Scientist: An arginine on one strand of our target, a flagellar FlbD family protein from Planctomycetota, pairs with aspartates of our antibody Fv.

The target is: MIRLTRLNGDEFVVNADLIRFVERRPDTYITLTTSERVIVRETLEEVVRRSLAWARAVRMTASVDAPFTRDSPSAAEPDSAPDRLPA

The starting Fv, with heavy (HC) and light (LC) chains each numbered sequentially, is: VH: EVQLVQSGAEVKKPGESLKISCKGSGYTFTSYAIGWVRQMPGKGLEWMGIIFPKSGYTRYSPSFQGQVTISADKSITTAYLQWSSLKASDTAMYYCARPPDENGGVELGLWGQGTLVTVSS VL: DIVMTQTPLSSPVTLGQPASISCRSSQSLQDAAGNNDLSWLQQRPGQPPRLLIYEASKRASGVPDRFSGSGAGTDFTLKISRVEAEDVGVYYCMQTYTLPITFGGGTKVEIK

A model of the two together, with the target as the first chain:
């Protein structure tokens, strides 16, 4: 998810994976996979930079077995019973 | 009903200042841009520029940059076109227009009725 | 700036007959997604312009289906299948591909 600013000043967050095209004319136009088009205040270069920064952040979380891995016992077992039994 | 209502006709002399208005009603004024278009007598259409009233962000056609000021007062849902010193060549019909779609569109869908500005001695 | 060239300058048409207006742009109006940022406006005598067609071929709300738009890239056409008395006026193509927005020179449709 990256934060951008519509030409009218409204901030919004968009999933960078849903961006099909970024074009400069004279403002930055973003075409989404839904064919929706958004004009943003950020430059084409800044949209690319933010998209890359997000992609790196996602890759680092995914490659390190983030805190949502199996060694978080309460997330892995909703019914509370661990493998070890008292009996 | 959604409307753009412009101020009345103006008769001015060269060198005078003028501010004409375009009042939006029936919709969320700050969600839509307002563009300005000039039509000189017997001529075609010329885009002058656009304002986004929420932020005040403006963009001018190069032909009109420095010639006019586009502004808005969102508290009274009104956009303005302003000259500091009129010329006879400013004699024209002036239209405001709003996009059909909100959130940053720049197309000219809904049009005001026009304001005739006559500049002569 | 994108230059828009309209032909013909004047189109006298017999009532009930078709009319066809051409618009050519100095560069492609097609975006990377394949959409064409070309609109058609109607200006009846003494009235403000009215949006007829957007995105080259889509009719605006309330526009009769006798008006149709076609074309892509640099060449666009507005057709009126059967001209009615109320269709008299000047028609403009308008590009919104890039700022500044620019218009064709207009085509006057009149009943002969």
């Amino acid at each position: 998810m990256i934060r951008l600013t519509r030409l009218n000043g409204d901030e919004f967050v968009v999933n960078a994976d849903l961006i099909r095209f970024v074009e400069r004319r004279p403002d930055t136009y973003i075409t989404l996979t839904t064919s929706e088009r958004v004009i943003v205040r950020e430059t084409l270069e800044e949209v690319v930079r933010r998209s890359l920064a997000w992609a790196r952040a996602v890759r680092m979380t995914a490659s390190v077995d983030a805190p949502f891995t199996r060694d978080s016992p309460s997330a892995a077992e909703p019914d509370s019973a661990p493998d070890r039994l008292p009996a | 009903e959604v409307q753009l209502v412009q101020s009345g006709a103006e008769v001015k002399k060269p060198g005078e200042s003028l501010k004409i208005s375009c009042k939006g009603s029936g919709y969320t004024f700050t969600s839509y841009a307002i563009g300005w278009v000039r039509q000189m007598p017997g001529k075609g259409l010329e885009w002058m520029g656009i304002i986004f009233p929420k932020s005040g962000y403006t963009r001018y056609s190069p032909s009109f940059q420095g010639q006019v000021t586009i502004s808005a007062d969102k508290s009274i849902t009104t956009a303005y076109l302003q000259w500091s010193s009129l010329k006879a060549s400013d004699t024209a019909m002036y239209y405001c227009a709003r996009p059909p779609d909100e959130n940053g569109g720049v197309e000219l869908g809904l049009w005001g009725q026009g304001t005739l500005v006559t500049v002569s001695s | 700036d994108i230059v828009m060239t309209q032909t013909p300058l004047s189109s006298p048409v017999t009532l009930g007959q078709p009319a066809s207006i051409s618009c050519r742009s100095s560069q492609s109006l097609q975006d990377a997604a394949g959409n064409n940022d070309l609109s058609w406006l109607q200006q009846r005598p003494g009235q403000p312009p009215r949006l007829l067609i957007y995105e080259a071929s889509k009719r605006a709300s309330g526009v009769p289906d006798r008006f149709s738009g076609s074309g892509a890239g640099t060449d666009f056409t507005l057709k009126i299948s059967r001209v009615e008395a109320e269709d008299v006026g000047v028609y403009y193509c308008m590009q919104t591909y890039t700022l500044p927005i620019t218009f064709g020179g207009g085509t006057k449709v009149e009943i002969k």

Colleague: Every structure and binding effect I describe is computed, not measured.

Scientist: HC R59 in CDR-H2 forms a salt bridge with target D27, and HC N103 in CDR-H3 grazes target R6. If the design acquires HC R59->K and HC N103->T, which way does binding move?

Colleague: Sharply downward, the prediction says, and no reliable pose emerges. Lysine may lack arginine's reach toward the aspartate, but the mutations aren't separated.

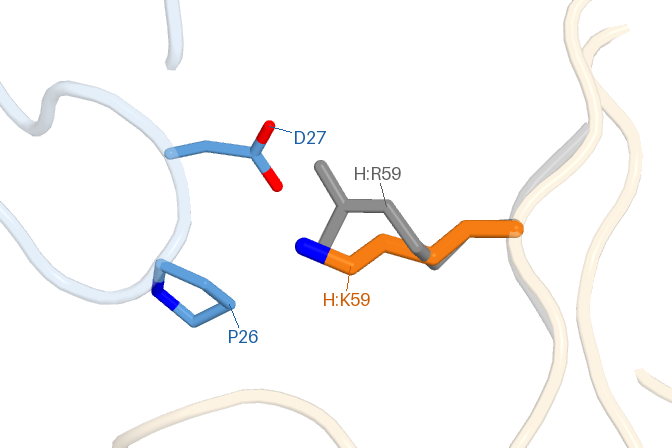
HC R59->K is overlaid on the earlier pose near target P26 and D27, with the old side chain gray, the new orange and target residues blue. Here and below, any dashes link polar atoms that lie close in one sampled model; the description keeps to bonds found in a majority of the models.

Scientist: LC A32 in CDR-L1 rests against target F21 and E23, its backbone hydrogen-bonding to the latter. Say what LC A32->L does to the interaction.

Colleague: It loosens the predicted interaction and leaves the pose uncertain. Leucine may be awkward to accommodate in this particular design.

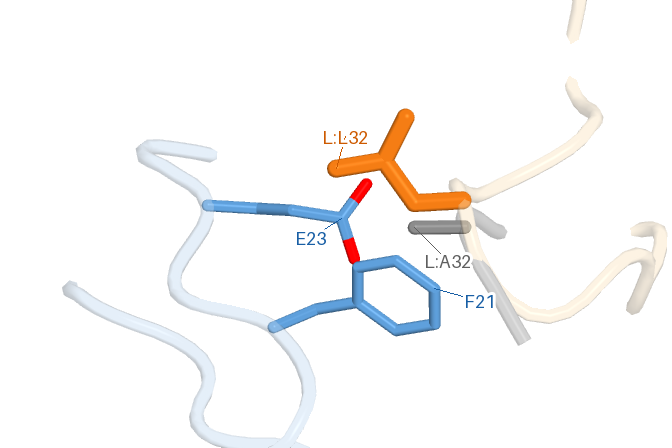
LC A32->L is shown beside target F21 and E23.

Scientist: HC S55 in CDR-H2 hydrogen-bonds to target R41, and LC L99 in CDR-L3 brushes target D27. Is the mutant with HC S55->Y and LC L99->Y stronger or weaker?

Colleague: Weaker, as modelled. Two added rings might crowd the interface, but there is no trustworthy pose to check.

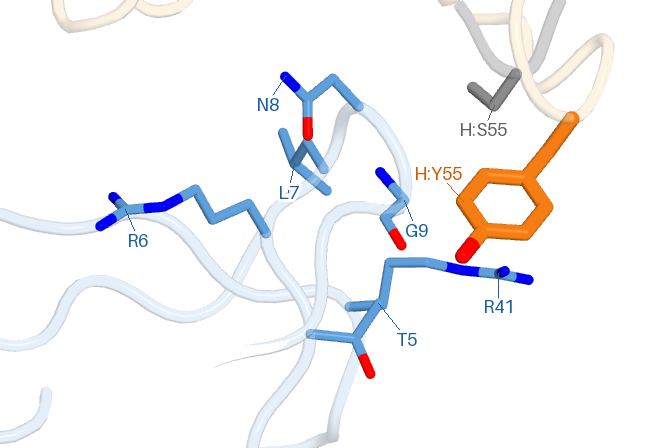
HC S55->Y is shown with target T5 through G9 and R41.

Scientist: LC Y97 in CDR-L3 lies against target R25. So if I introduce LC Y97->G, does binding go down?

Colleague: Yes, predicted binding drops, with no dependable pose. Glycine probably removes a useful aromatic surface beneath the arginine and makes the loop floppier.

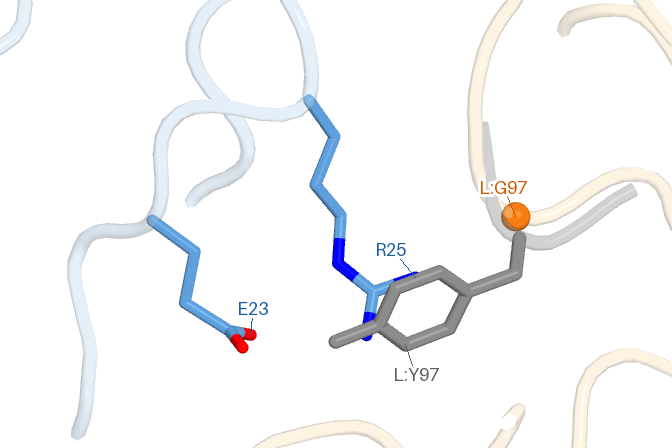
LC Y97->G is shown near target E23 and R25.

Scientist: HC Y57 in CDR-H2 touches target L7. Suppose we combine HC Y57->W with LC Y97->S, again replacing the ring against target R25. Where does binding go?

Colleague: Far downward in the prediction, and the pose is unresolved. That fits a need for the LC tyrosine, though tryptophan's bulk could also contribute.

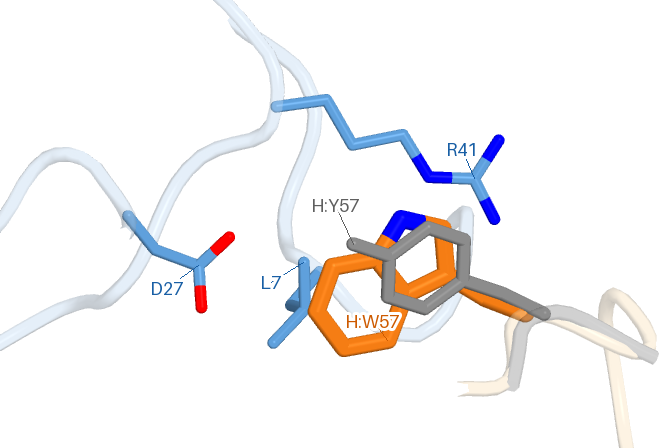
HC Y57->W is overlaid on the earlier pose near target L7, D27 and R41.

Scientist: LC T98 in CDR-L3 only skims target R25 and P26. What does LC T98->Q do to the interaction?

Colleague: It tightens the computed interaction, and this mutant becomes the current lead. Glutamine settles against target R25, probably because it reaches farther than threonine.

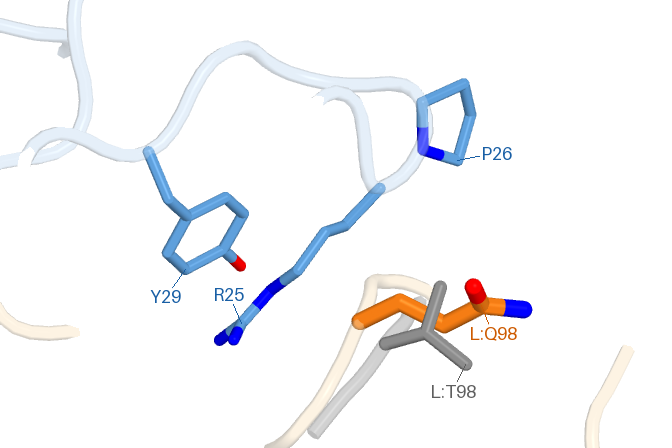
LC T98->Q is shown with target R25, P26 and Y29.

Scientist: HC N103 now leans on target R6, while LC A32 still meets target F21 and E23. Is HC N103->T with LC A32->L stronger or weaker than the current lead?

Colleague: Weaker, by prediction. Threonine makes no lasting contact, and leucine keeps the packing but loses the backbone hydrogen bond to target E23. That loss may matter, even though HC S55 regains its bond to target R41.

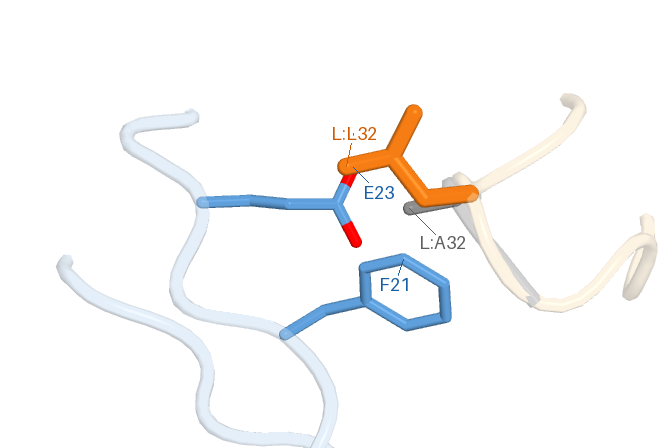
LC A32->L appears with target F21 and E23.

Scientist: HC F52 in CDR-H2 covers target L7 and N8. LC D31 in CDR-L1 bridges to target R37 but sits near the like-charged target E23. If I introduce HC F52->H and LC D31->N, does binding go down?

Colleague: Yes, it is expected to drop steeply. Histidine keeps the same neighbors, but asparagine hardly engages the target. Nearby CDR-H2 contacts rearrange, and HC N103 leaves target R6. I suspect losing the salt bridge outweighs any relief from repulsion.

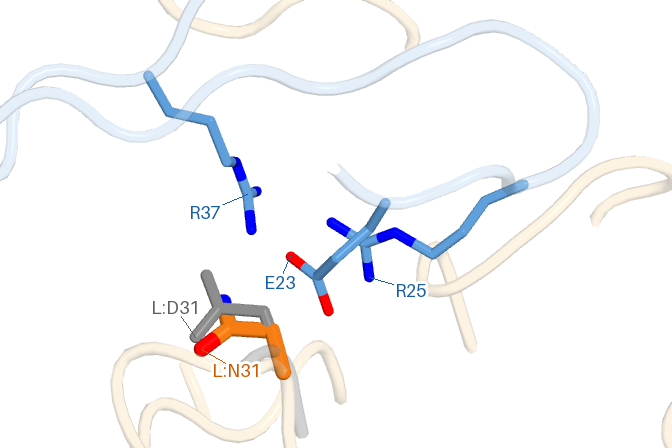
LC D31->N is shown among target E23, R25 and R37.

Scientist: LC P100 in CDR-L3 has no stable target contact. If the current lead acquires LC P100->L plus HC N103->T, replacing the asparagine against target R6, which way does binding move?

Colleague: Upward, as computed, so both join the current lead. Neither new residue touches the target consistently, so the contacts don't explain the gain.

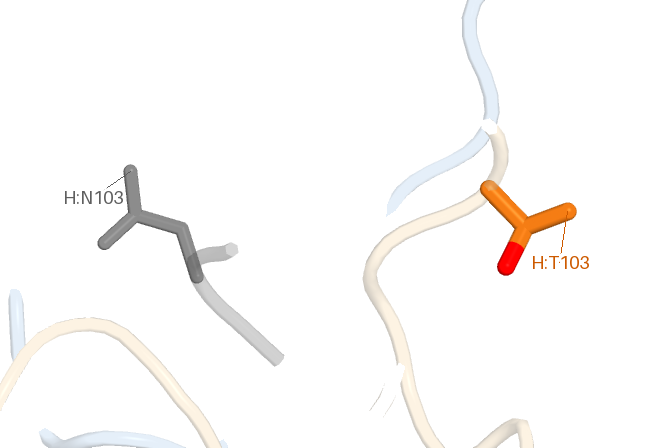
HC N103->T is shown with the old binder overlaid on the new pose and no target residue close enough to draw.

Scientist: LC A32 retains its packing on target F21 and E23 and its backbone bond. Say what LC A32->L does in this background.

Colleague: Nothing notable; the predicted interaction holds, and alanine stays. This time leucine preserves both packing and bond. Its cost seems to depend on the surrounding design, and its bulk brings no evident benefit.

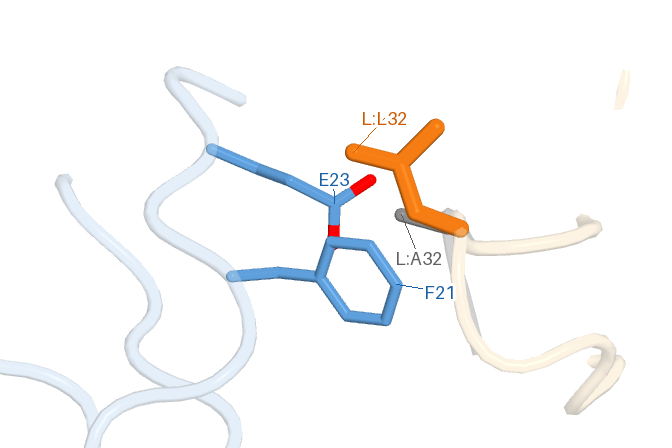
LC A32->L is drawn next to target F21 and E23.

Scientist: HC Y57 sits against target L7, while LC L100 has no steady partner. Is the mutant with HC Y57->R and LC L100->I stronger or weaker?

Colleague: Much weaker, as modelled. The pose shifts, and the new arginine lies against target R41, while isoleucine makes no lasting contact. Repulsion between the positive charges is a plausible cause, though it isn't isolated.

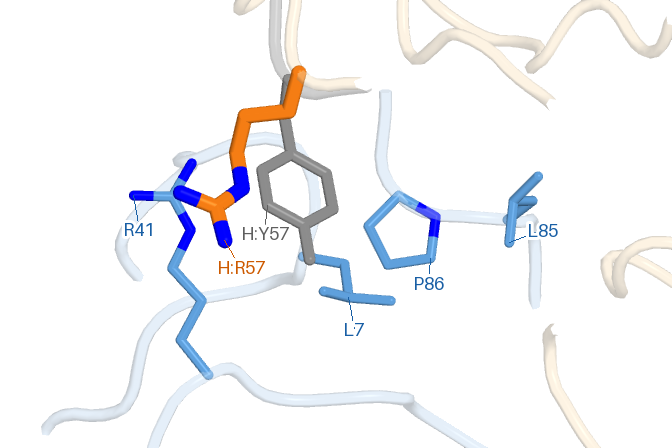
HC Y57->R is shown with target L7, R41, L85 and P86.

Scientist: HC G105 in CDR-H3 makes no consistent contact. So if I introduce HC G105->P, does binding go down?

Colleague: No, predicted binding goes up, and proline enters the current lead. In a shifted pose, it and LC N35 press against target R37, while HC E102 touches and hydrogen-bonds to target N8. Proline probably adds packing surface and stiffens the loop in a useful shape.

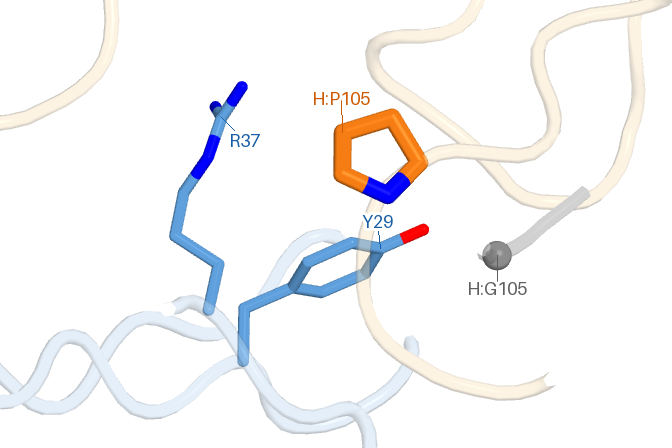
HC G105->P is shown near target Y29 and R37, with the old binder overlaid on the new pose.

Scientist: HC F52 still contacts target L7 and N8. If the current lead acquires HC F52->H alone, where does binding move?

Colleague: Probably nowhere; the prediction is about flat, and phenylalanine stays. Histidine covers the same residues, although HC E102 loses hold of target N8. Either ring seems adequate, which points toward LC D31->N in the earlier pair, albeit in a different background.

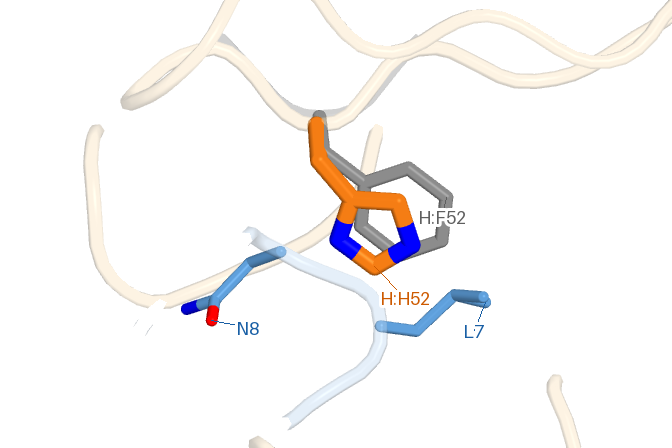
HC F52->H is shown beside target L7 and N8.

Scientist: HC S55 now hydrogen-bonds to the backbone of target N8, and LC D37 in CDR-L1 forms salt bridges with target R25 and R37. What do HC S55->L and LC D37->R do together?

Colleague: They loosen the modelled interaction. Leucine trades the hydrogen bond for contact with target G9, and the new arginine sits near both target arginines, touching R37. LC L99 gains a backbone bond to target Y29, but the recent HC E102 and LC N35 contacts vanish. Charge reversal probably hurts, though leucine may share the blame.

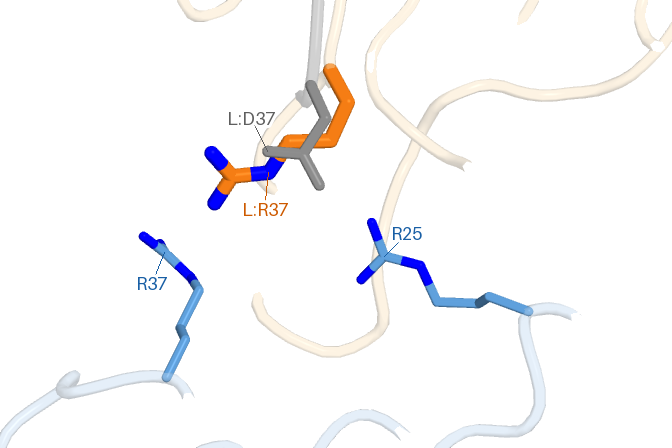
LC D37->R is shown with target R25 and R37.

Scientist: HC K54 in CDR-H2 lies against target D10 in a salt bridge, and LC L99 now contacts target L7. Is the mutant with HC K54->S and LC L99->E stronger or weaker?

Colleague: Far weaker, by prediction. Serine bonds to the backbone of target N8 instead, glutamate sits near the negative target D27, and those HC E102 and LC N35 contacts disappear again. The lost bridge, lost hydrophobic contact and new repulsion could all contribute.

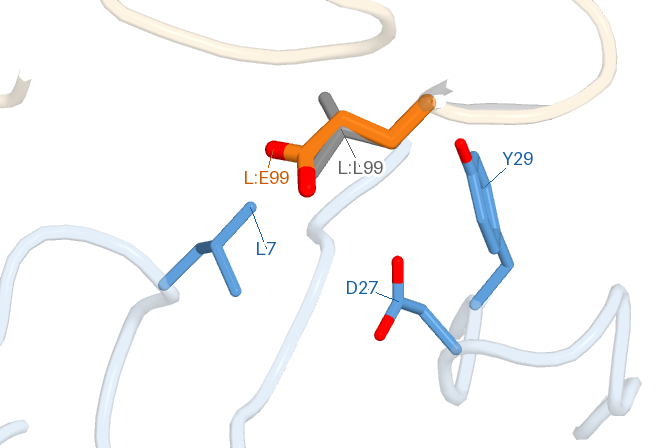
LC L99->E is shown near target L7, D27 and Y29.

Scientist: Which design comes out best overall?

Colleague: The one carrying LC T98->Q, LC P100->L, HC N103->T and HC G105->P, predicted to bind far better than the start: VH: EVQLVQSGAEVKKPGESLKISCKGSGYTFTSYAIGWVRQMPGKGLEWMGIIFPKSGYTRYSPSFQGQVTISADKSITTAYLQWSSLKASDTAMYYCARPPDETGPVELGLWGQGTLVTVSS VL: DIVMTQTPLSSPVTLGQPASISCRSSQSLQDAAGNNDLSWLQQRPGQPPRLLIYEASKRASGVPDRFSGSGAGTDFTLKISRVEAEDVGVYYCMQTYQLLITFGGGTKVEIK

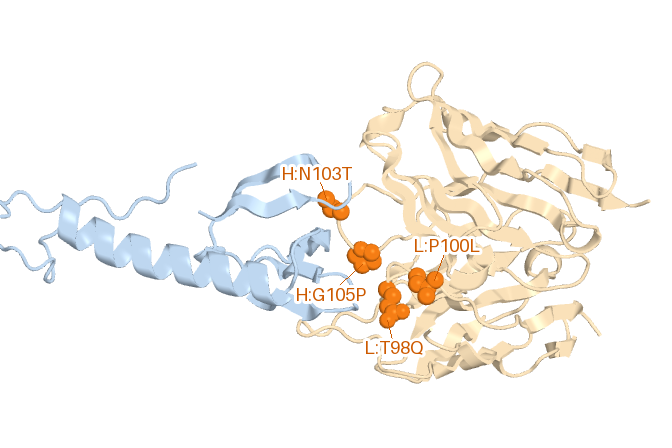
The final complex shows the target in pale blue and the binder in pale orange, with side chains that differ from the start as orange spheres.

Scientist: So what does this target want from a binder?

Colleague: The predictions favor complementary charges: acidic LC D31, D37 and E55 around target R37, with LC D37 also reaching target R25, and basic HC K54 and R59 facing target D10 and D27. That evidence comes from contacts and paired mutations, so individual contributions are uncertain.

They also favor packing around those target arginines, and here single mutations agree: a ring at LC 97 against target R25, glutamine at LC 98, which ends up on target P26, and proline at HC 105 against target R37. Alanine suffices at LC 32, and either phenylalanine or histidine at HC 52 covers target L7 and N8.

They argue against stripping away LC Y97's ring or the salt bridges and, less certainly, against enlarging HC S55 or placing like charges beside target R25, R37, R41 or D27.